Tuning a minibinder against an AraC family regulator

A phenylalanine sits on a loop near the start of the target, in a site otherwise built mostly from helices. The target is an AraC family transcriptional regulator from Alphaproteobacteria, and the binder is a two-helix design of 68 residues. Nothing here is measured: every structure and outcome is a computed prediction.

The target sequence: MLRQSMFAPAERAVASRLLADAEASLERDARRTRECLRRLAALIEAPSDSAQGPGAIARGGLAPWRLRRVEAHVDRRLASPIAVAELAAVAGLSEGHFCRAFKASVGQTPHAFVVSRRIERAQDLMLTTAEPLSQVALQCGLADQAHLTRLFRRHVGATPLAWRRTYRQEH

The starting binder: MSEKDRELFQYMLSKFSRKIRELEDDIAEKIDSPSEEDLKEFAEELKDIKLSYRVVEILLEKIKRAAQ

Predicted complex (target, then binder):
């Protein structure tokens, strides 16, 4: 179904090798490091079966580079309030145009997207760190653990504690 | 369950791709003569990229197990 989102074992091996090569060359050969990163990005962004080139704009949507800027900005700012006008400015568009184009590209409003990203960041932190849930909440711009639990349960369908136990018990 | 896991995978894959592009851009700005501080910053960014990749692998394995 979403083939560009699924890594075959061969693609994962190539990705791991490119990361290792980038790290090995970082101090000695910045041009090689950059080339490894370009190849890695291309591997991830390439459609598996699609003949269409990357960068196609959805009808009425955002150019991929604008979307990348907005997503990066949101992820950097998740611990703080994020205004829609702020996101529109990052995209270089008026607020009205941005909201329509963002929904066309992403399938949800900018506000709903920010909430979703906060929950996904919480999942990321729960999988990559040993931080207690109270700290996870604060790092995601949520008031406290109770606030995290309510939003997480609504969006994920399980408490953060139960979810974390499920995904970490195999490590 | 399966739909939420695929959404999280897409989030993590997008984050991974974005961090790679950001580091590529940061290196390009200093490509001829990165300072010692620049190299430390690049190494920290690369560390974040590697952690992001590990999460992508974990999620992909969970999705594959759920599909069986």
């Amino acid at each position: 179904m979403l083939r560009q989102s699924m890594f075959a074992p061969a693609e994962r091996a190539v990705a791991s090798r490119l990361l290792a090569d980038a790290e090995a060359s970082l101090e000695r050969d910045a041009r090689r490091t950059r080339e490894c990163l370009r190849r890695l990005a291309a591997l991830i962004e390439a459609p598996s079966d699609s003949a269409q080139g990357p960068g196609a704009i959805a009808r009425g949507g955002l150019a991929p580079w604008r979307l990348r800027r907005v997503e990066a900005h949101v992820d950097r700012r998740l611990a703080s309030p994020i205004a829609v006008a702020e996101l529109a400015a990052v995209a270089g568009l008026s607020e009205g145009h941005f909201c329509r184009a963002f929904k066309a590209s992403v399938g949800q409003t900018p506000h709903a997207f920010v909430v979703s990203r906060r929950i996904e960041r919480a999942q990321d932190l729960m999988l990559t760190t040993a931080e207690p849930l109270s700290q996870v909440a604060l790092q995601c711009g949520l008031a406290d653990q109770a606030h995290l639990t309510r939003l997480f349960r609504r969006h994920v369908g399980a408490t953060p504690l139960a979810w974390r136990r499920t995904y970490r018990q195999e490590h | 369950m399966s739909e939420k896991d695929r959404e999280l995978f897409q989030y993590m894959l997008s984050k991974f791709s974005r961090k790679i592009r950001e580091l590529e851009d940061d290196i390009a700005e200093k490509i001829d003569s990165p300072s010692e501080e620049d190299l430390k910053e690049f190494a920290e960014e690369l560390k974040d990229i590697k952690l992001s990749y590990r999460v992508v692998e974990i999620l992909l394995e969970k999705i594959k197990r759920a599909a069986q």

Each step makes one or two replacements in the parent, the best binder so far.

Binder Y53 touches target F7, A15 and L19 and hydrogen bonds to S16 and the R12 backbone. Does Y to L at position 53 leave the target bound more firmly? No, less firmly, the prediction says. Leucine still reaches F7 and L19 but cannot make either hydrogen bond, which probably explains the loss.

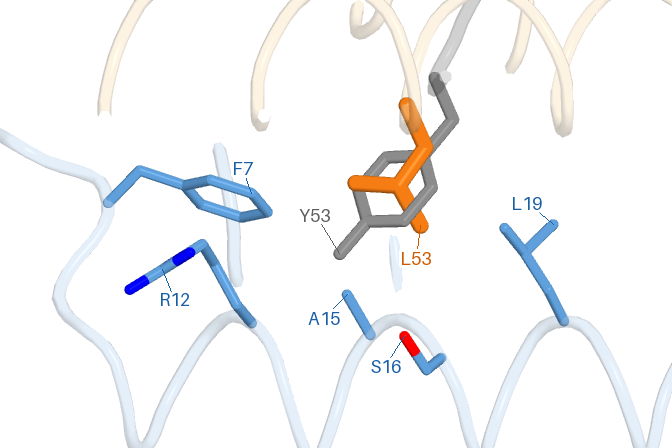
Y to L at position 53, old side chain gray and new orange, with target F7, R12, A15, S16 and L19 in blue. Dashes in these pictures mark polar contacts in a single prediction; some don't hold up in repeat predictions, and the text doesn't count them.

Does binding get worse or better with Y to Q at position 53, which puts an amide among the same target residues? Worse, as modelled. Glutamine keeps the S16 bond and L19 contact but loses F7, A15 and the R12 backbone, so polarity alone seems insufficient.

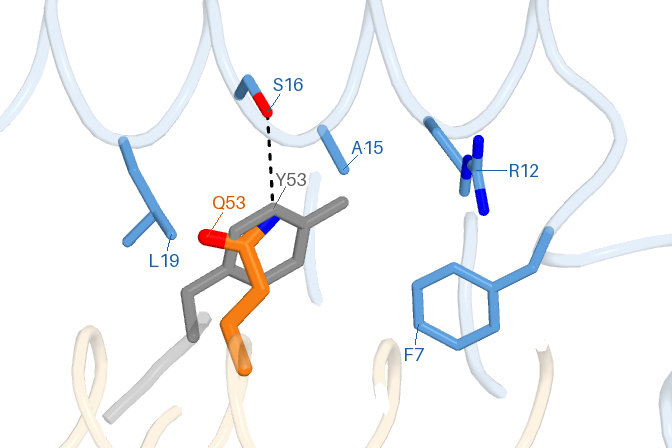
Y to Q at position 53, with target F7, R12, S16 and L19.

Binder M12 rests against target D124. With M to K at position 12, is predicted binding stronger or weaker? Stronger, and the parent takes K12. Lysine forms a salt bridge with D124 and hydrogen bonds to target Q123 and the E120 backbone. A charged tip likely suits this acidic, polar patch better than a greasy one.

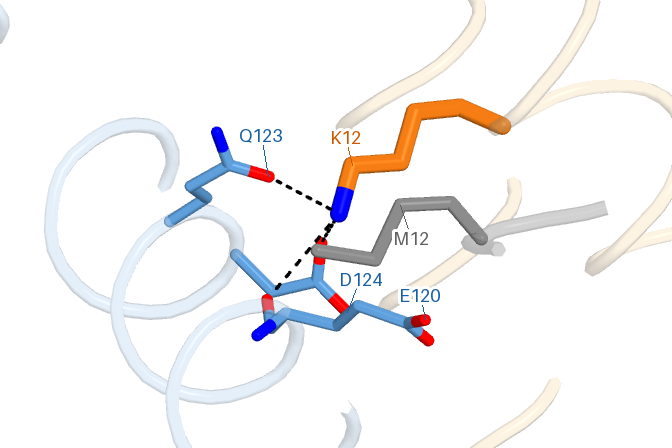
M to K at position 12, with target E120, Q123 and D124.

Binder S17 hydrogen bonds to target E45, while binder K64 sits near the similarly charged target R12. Do S to G at position 17 and K to D at position 64 tighten the modelled grip? No, it is about as firm. D64 pairs with R12, but glycine gives up the hydrogen bond, so the effects may cancel or both be small.

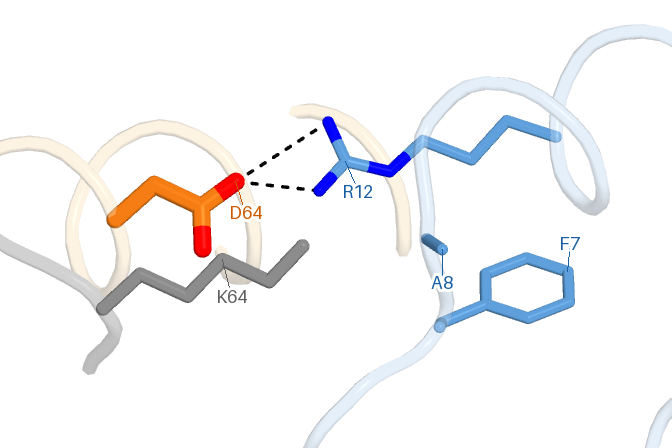
K to D at position 64, with target F7, A8 and R12.

Binder S17 still bonds to target E45, and binder E22 lies near another acid, target E71. Is binding worse or better with S to Y at position 17 and E to I at position 22? Better, by prediction, and both carry forward. Y17 keeps the bond and spreads over target L2, A41 and I44, while I22 nestles against target R68, E71 and A72. Added burial and relief of repulsion are plausible reasons, though the credit cannot be divided.

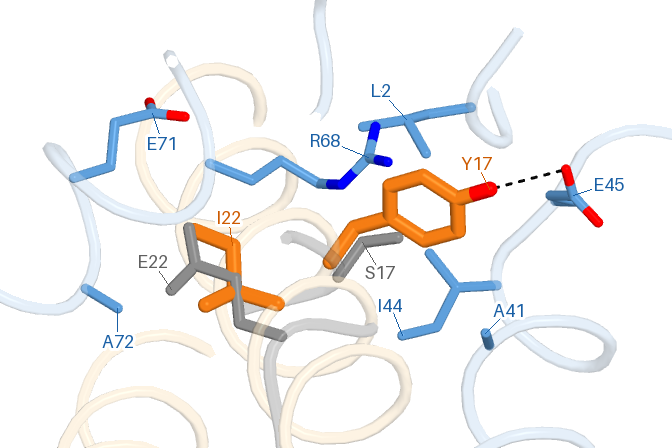
S to Y at position 17 and E to I at position 22, with target L2, A41, I44, E45, R68, E71 and A72.

Binder E41 leans on target R76. Which word fits computed binding after E to W at position 41, stronger or weaker? Neither; it is about equal, and the parent stands. The large ring meets the same arginine and finds no further partner.

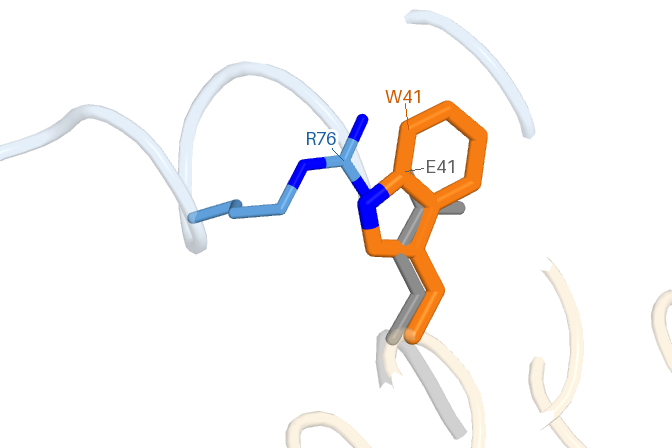
E to W at position 41, with target R76.

Binder K64 remains close to target R12. Is the target held more firmly with K to E at position 64? No, just as firmly in the model, so lysine stays. E64 gains a salt bridge to R12 as binder E61 loses one, suggesting that the arginine merely changes partners.

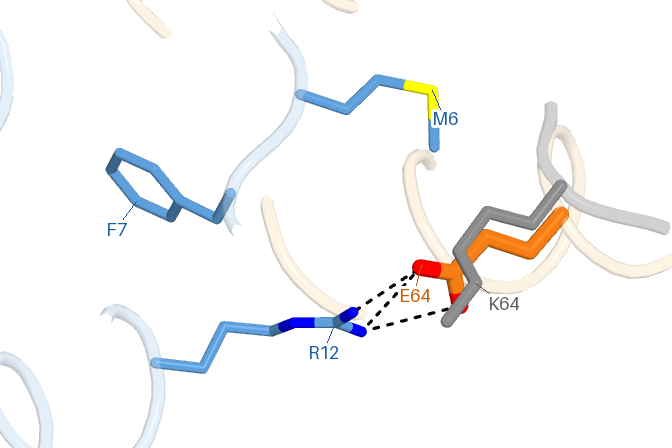
K to E at position 64, with target M6, F7 and R12.

Binder L46 touches target A22 and E23. Does L to Y at position 46 make predicted binding worse or better? Most likely neither. Tyrosine reaches target L19, E23 and L26, hydrogen bonding to E23 and the L19 backbone. Binder F42 loses contact with L26, however, which may offset some of the gain.

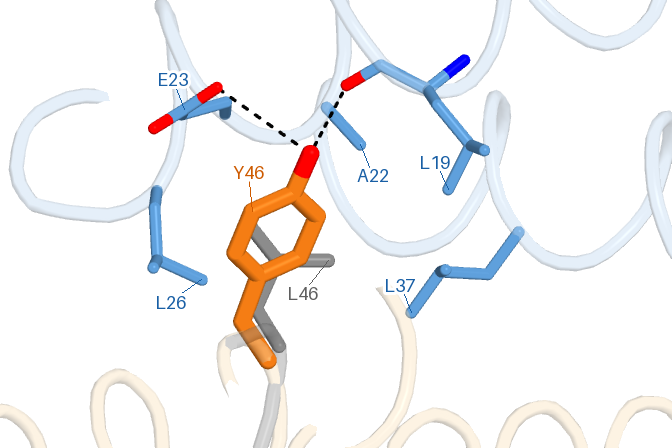
L to Y at position 46, with target L19, A22, E23 and L26.

Binder D25 and E29 form salt bridges with target R68 and R69, respectively. Is binding stronger or weaker with D to E at position 25 and E to H at position 29? Neither; it computes as about equal. E25 preserves its bridge and histidine finds no lasting partner, so the R69 bridge looks dispensable.

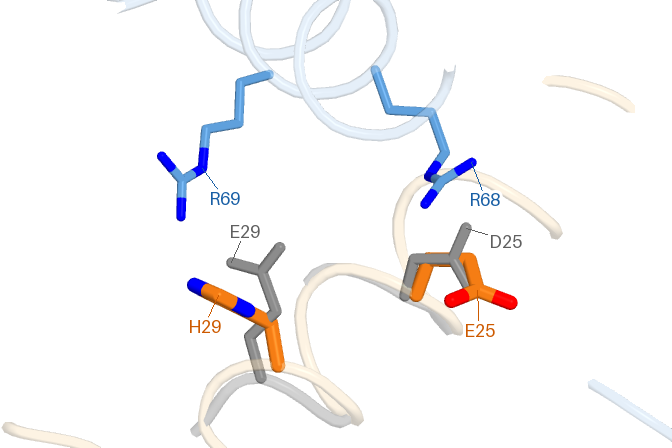
D to E at position 25 and E to H at position 29, with target R68 and R69.

Binder D25 both lies against target R68 and pairs with its charge. Does D to G at position 25 give a firmer hold? Yes, a firmer one is predicted, and G25 joins the parent. Glycine only grazes R68, while binder K15 and E24 settle against target E120 and L37, respectively. These contacts do not readily explain the gain, especially as glycine usually destabilizes helices.

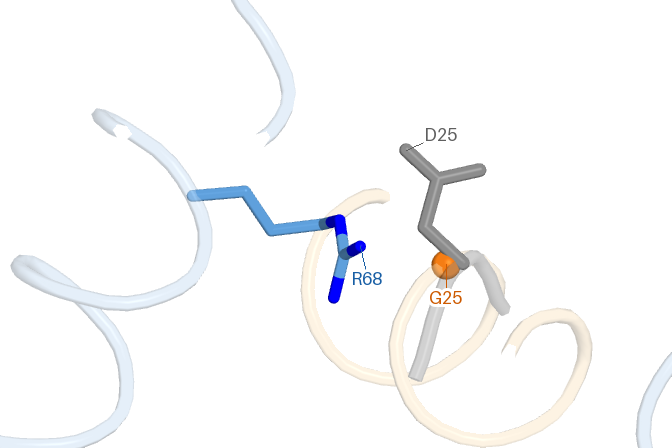
D to G at position 25, with target R68.

In this parent, binder Y53 touches target A15 and L19 and bonds to the R12 backbone. Does binding get worse or better with Y to W at position 53? Worse, the model suggests. Tryptophan contacts target F7, R12, A15 and L19 and bonds to S16. Like leucine and glutamine, though, it lacks the backbone hydrogen bond, which may be tyrosine's advantage.

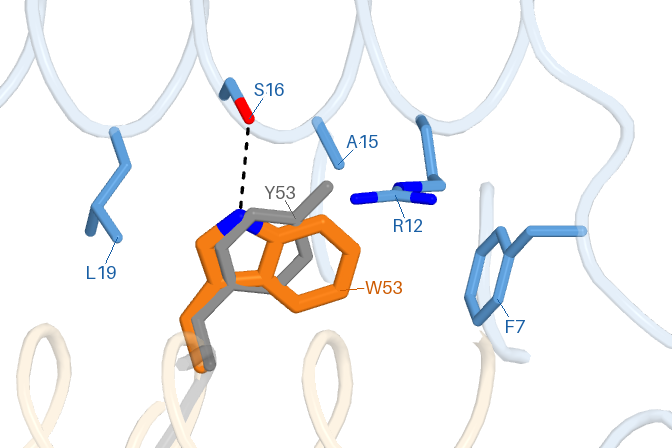
Y to W at position 53, with target F7, R12, A15, S16 and L19.

The binder's own E45 forms a salt bridge with target R76. Is expected binding stronger or weaker after E to Y at position 45? Neither; about the same. Tyrosine instead touches and hydrogen bonds to target D75, apparently an even trade.

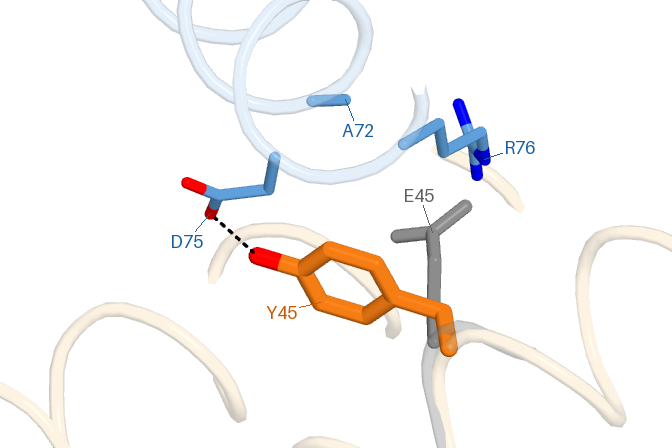
E to Y at position 45, with target A72, D75 and R76.

Binder I22 fits against target R68, E71 and A72. Does I to M at position 22 secure the target more firmly? No, far less firmly, by prediction. Methionine retains only A72, and binder K19 loses its salt bridge to target D75. A flexible, unbranched chain seems a poor match for this spot.

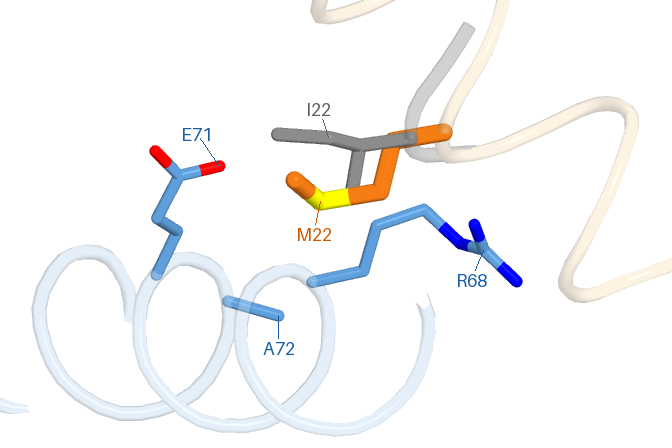
I to M at position 22, with target R68, E71 and A72.

Starting from those same isoleucine contacts, is binding worse or better with I to L at position 22? Worse, as computed. Leucine keeps target R68 and E71 but misses A72. Since the two side chains are isomers, shape probably matters here beyond greasiness.

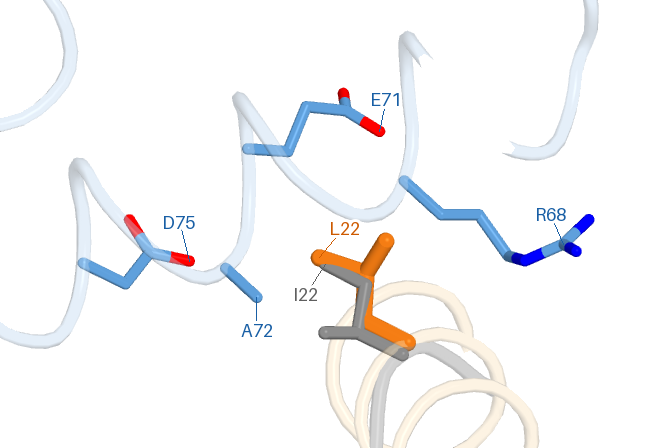
I to L at position 22, with target R68, E71, A72 and D75.

Binder F42 touches target L26, and binder L60 touches target M6, F7 and R12. Do F to W at position 42 and L to I at position 60 make modelled binding stronger or weaker? Neither; it stays about level. W42 keeps L26, and I60 keeps M6 and F7 while dropping R12, so their hydrophobic partners are unchanged.

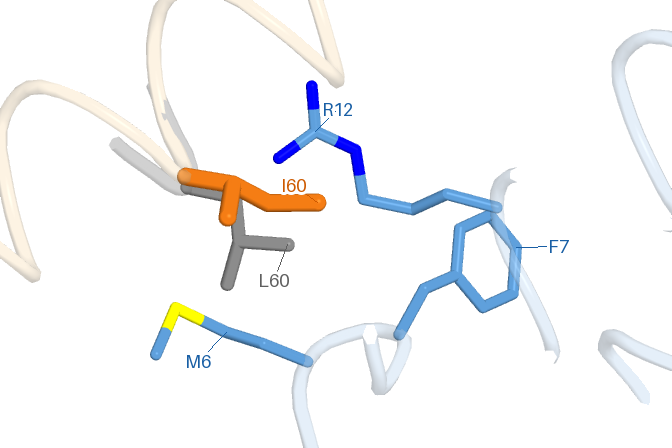
L to I at position 60, with target M6, F7 and R12.

Binder E41 rests on target R76, while binder D48 pairs with target R121 near the acidic D75. Do E to D at position 41 and D to M at position 48 firm up binding? No, it is predicted to be just as firm. D41 gains a salt bridge to R76, and M48 touches R121 with neither the old attraction nor the repulsion. The changes may balance.

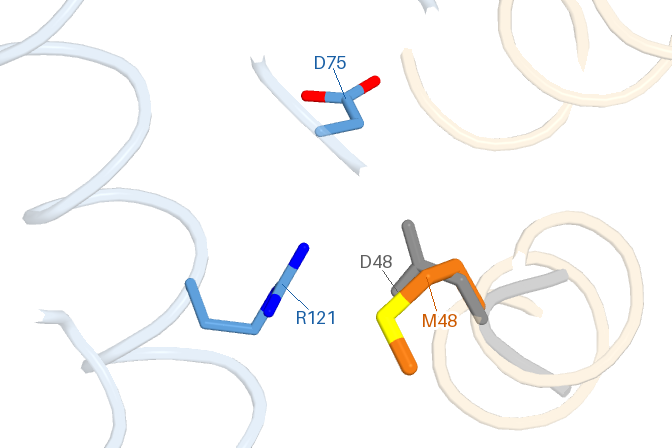
D to M at position 48, with target D75 and R121.

Binder L60 still meets target M6, F7 and R12. Is computed binding worse or better with L to I at position 60 alone? Most likely neither. Isoleucine again holds M6 and F7 without R12, suggesting that this arginine contact adds little.

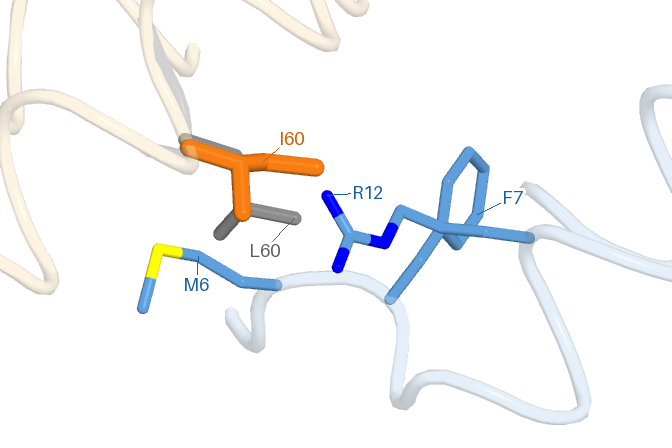
L to I at position 60, with target M6, F7 and R12.

Binder F9 only brushes target M6. Which describes binding with F to Y at position 9, stronger or weaker? Neither; the prediction is about equal. Tyrosine sits more fully against M6 and hydrogen bonds to the target F7 backbone, perhaps just repaying the cost of taking its hydroxyl out of water.

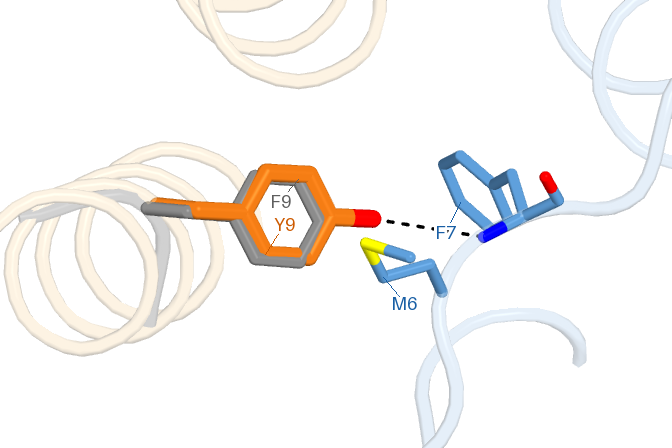
F to Y at position 9, with target M6 and F7.

The best design carries K12, Y17, I22 and G25. It is predicted to bind far better than the starting binder, with a confidently modelled interface.

Its sequence: MSEKDRELFQYKLSKFYRKIRILEGDIAEKIDSPSEEDLKEFAEELKDIKLSYRVVEILLEKIKRAAQ

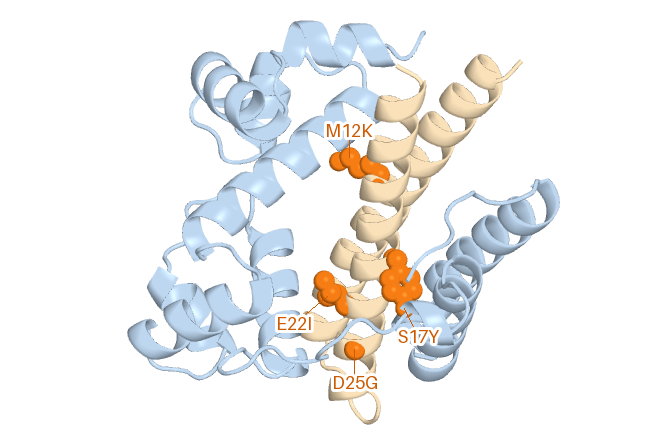
The final complex, target pale blue and binder pale orange, with side chains that differ from the start as orange spheres.

So what does this target want? The predictions favor a hydrophobic middle with polar partners around it. Binder L13, F16, I20 and L23 cover target L37, L40, A41 and I44, and binder E24 pairs with target R34 and R38, although no step tests those positions. Among the tested ones, they favor lysine at 12 facing target D124, tyrosine at 53 reaching the target R12 backbone, and isoleucine at 22 against target R68, E71 and A72. Tyrosine at 17 is favored in company with I22, and glycine at 25 for reasons that remain unclear.

The replacements to avoid, on these predictions, are leucine, glutamine or tryptophan at 53, and leucine or especially methionine at 22. Rearranging outlying salt bridges or placing larger aromatics at binder positions 9, 41, 42, 45 and 46 leaves expected binding about where it was, so a new contact alone is a poor guide to a better design.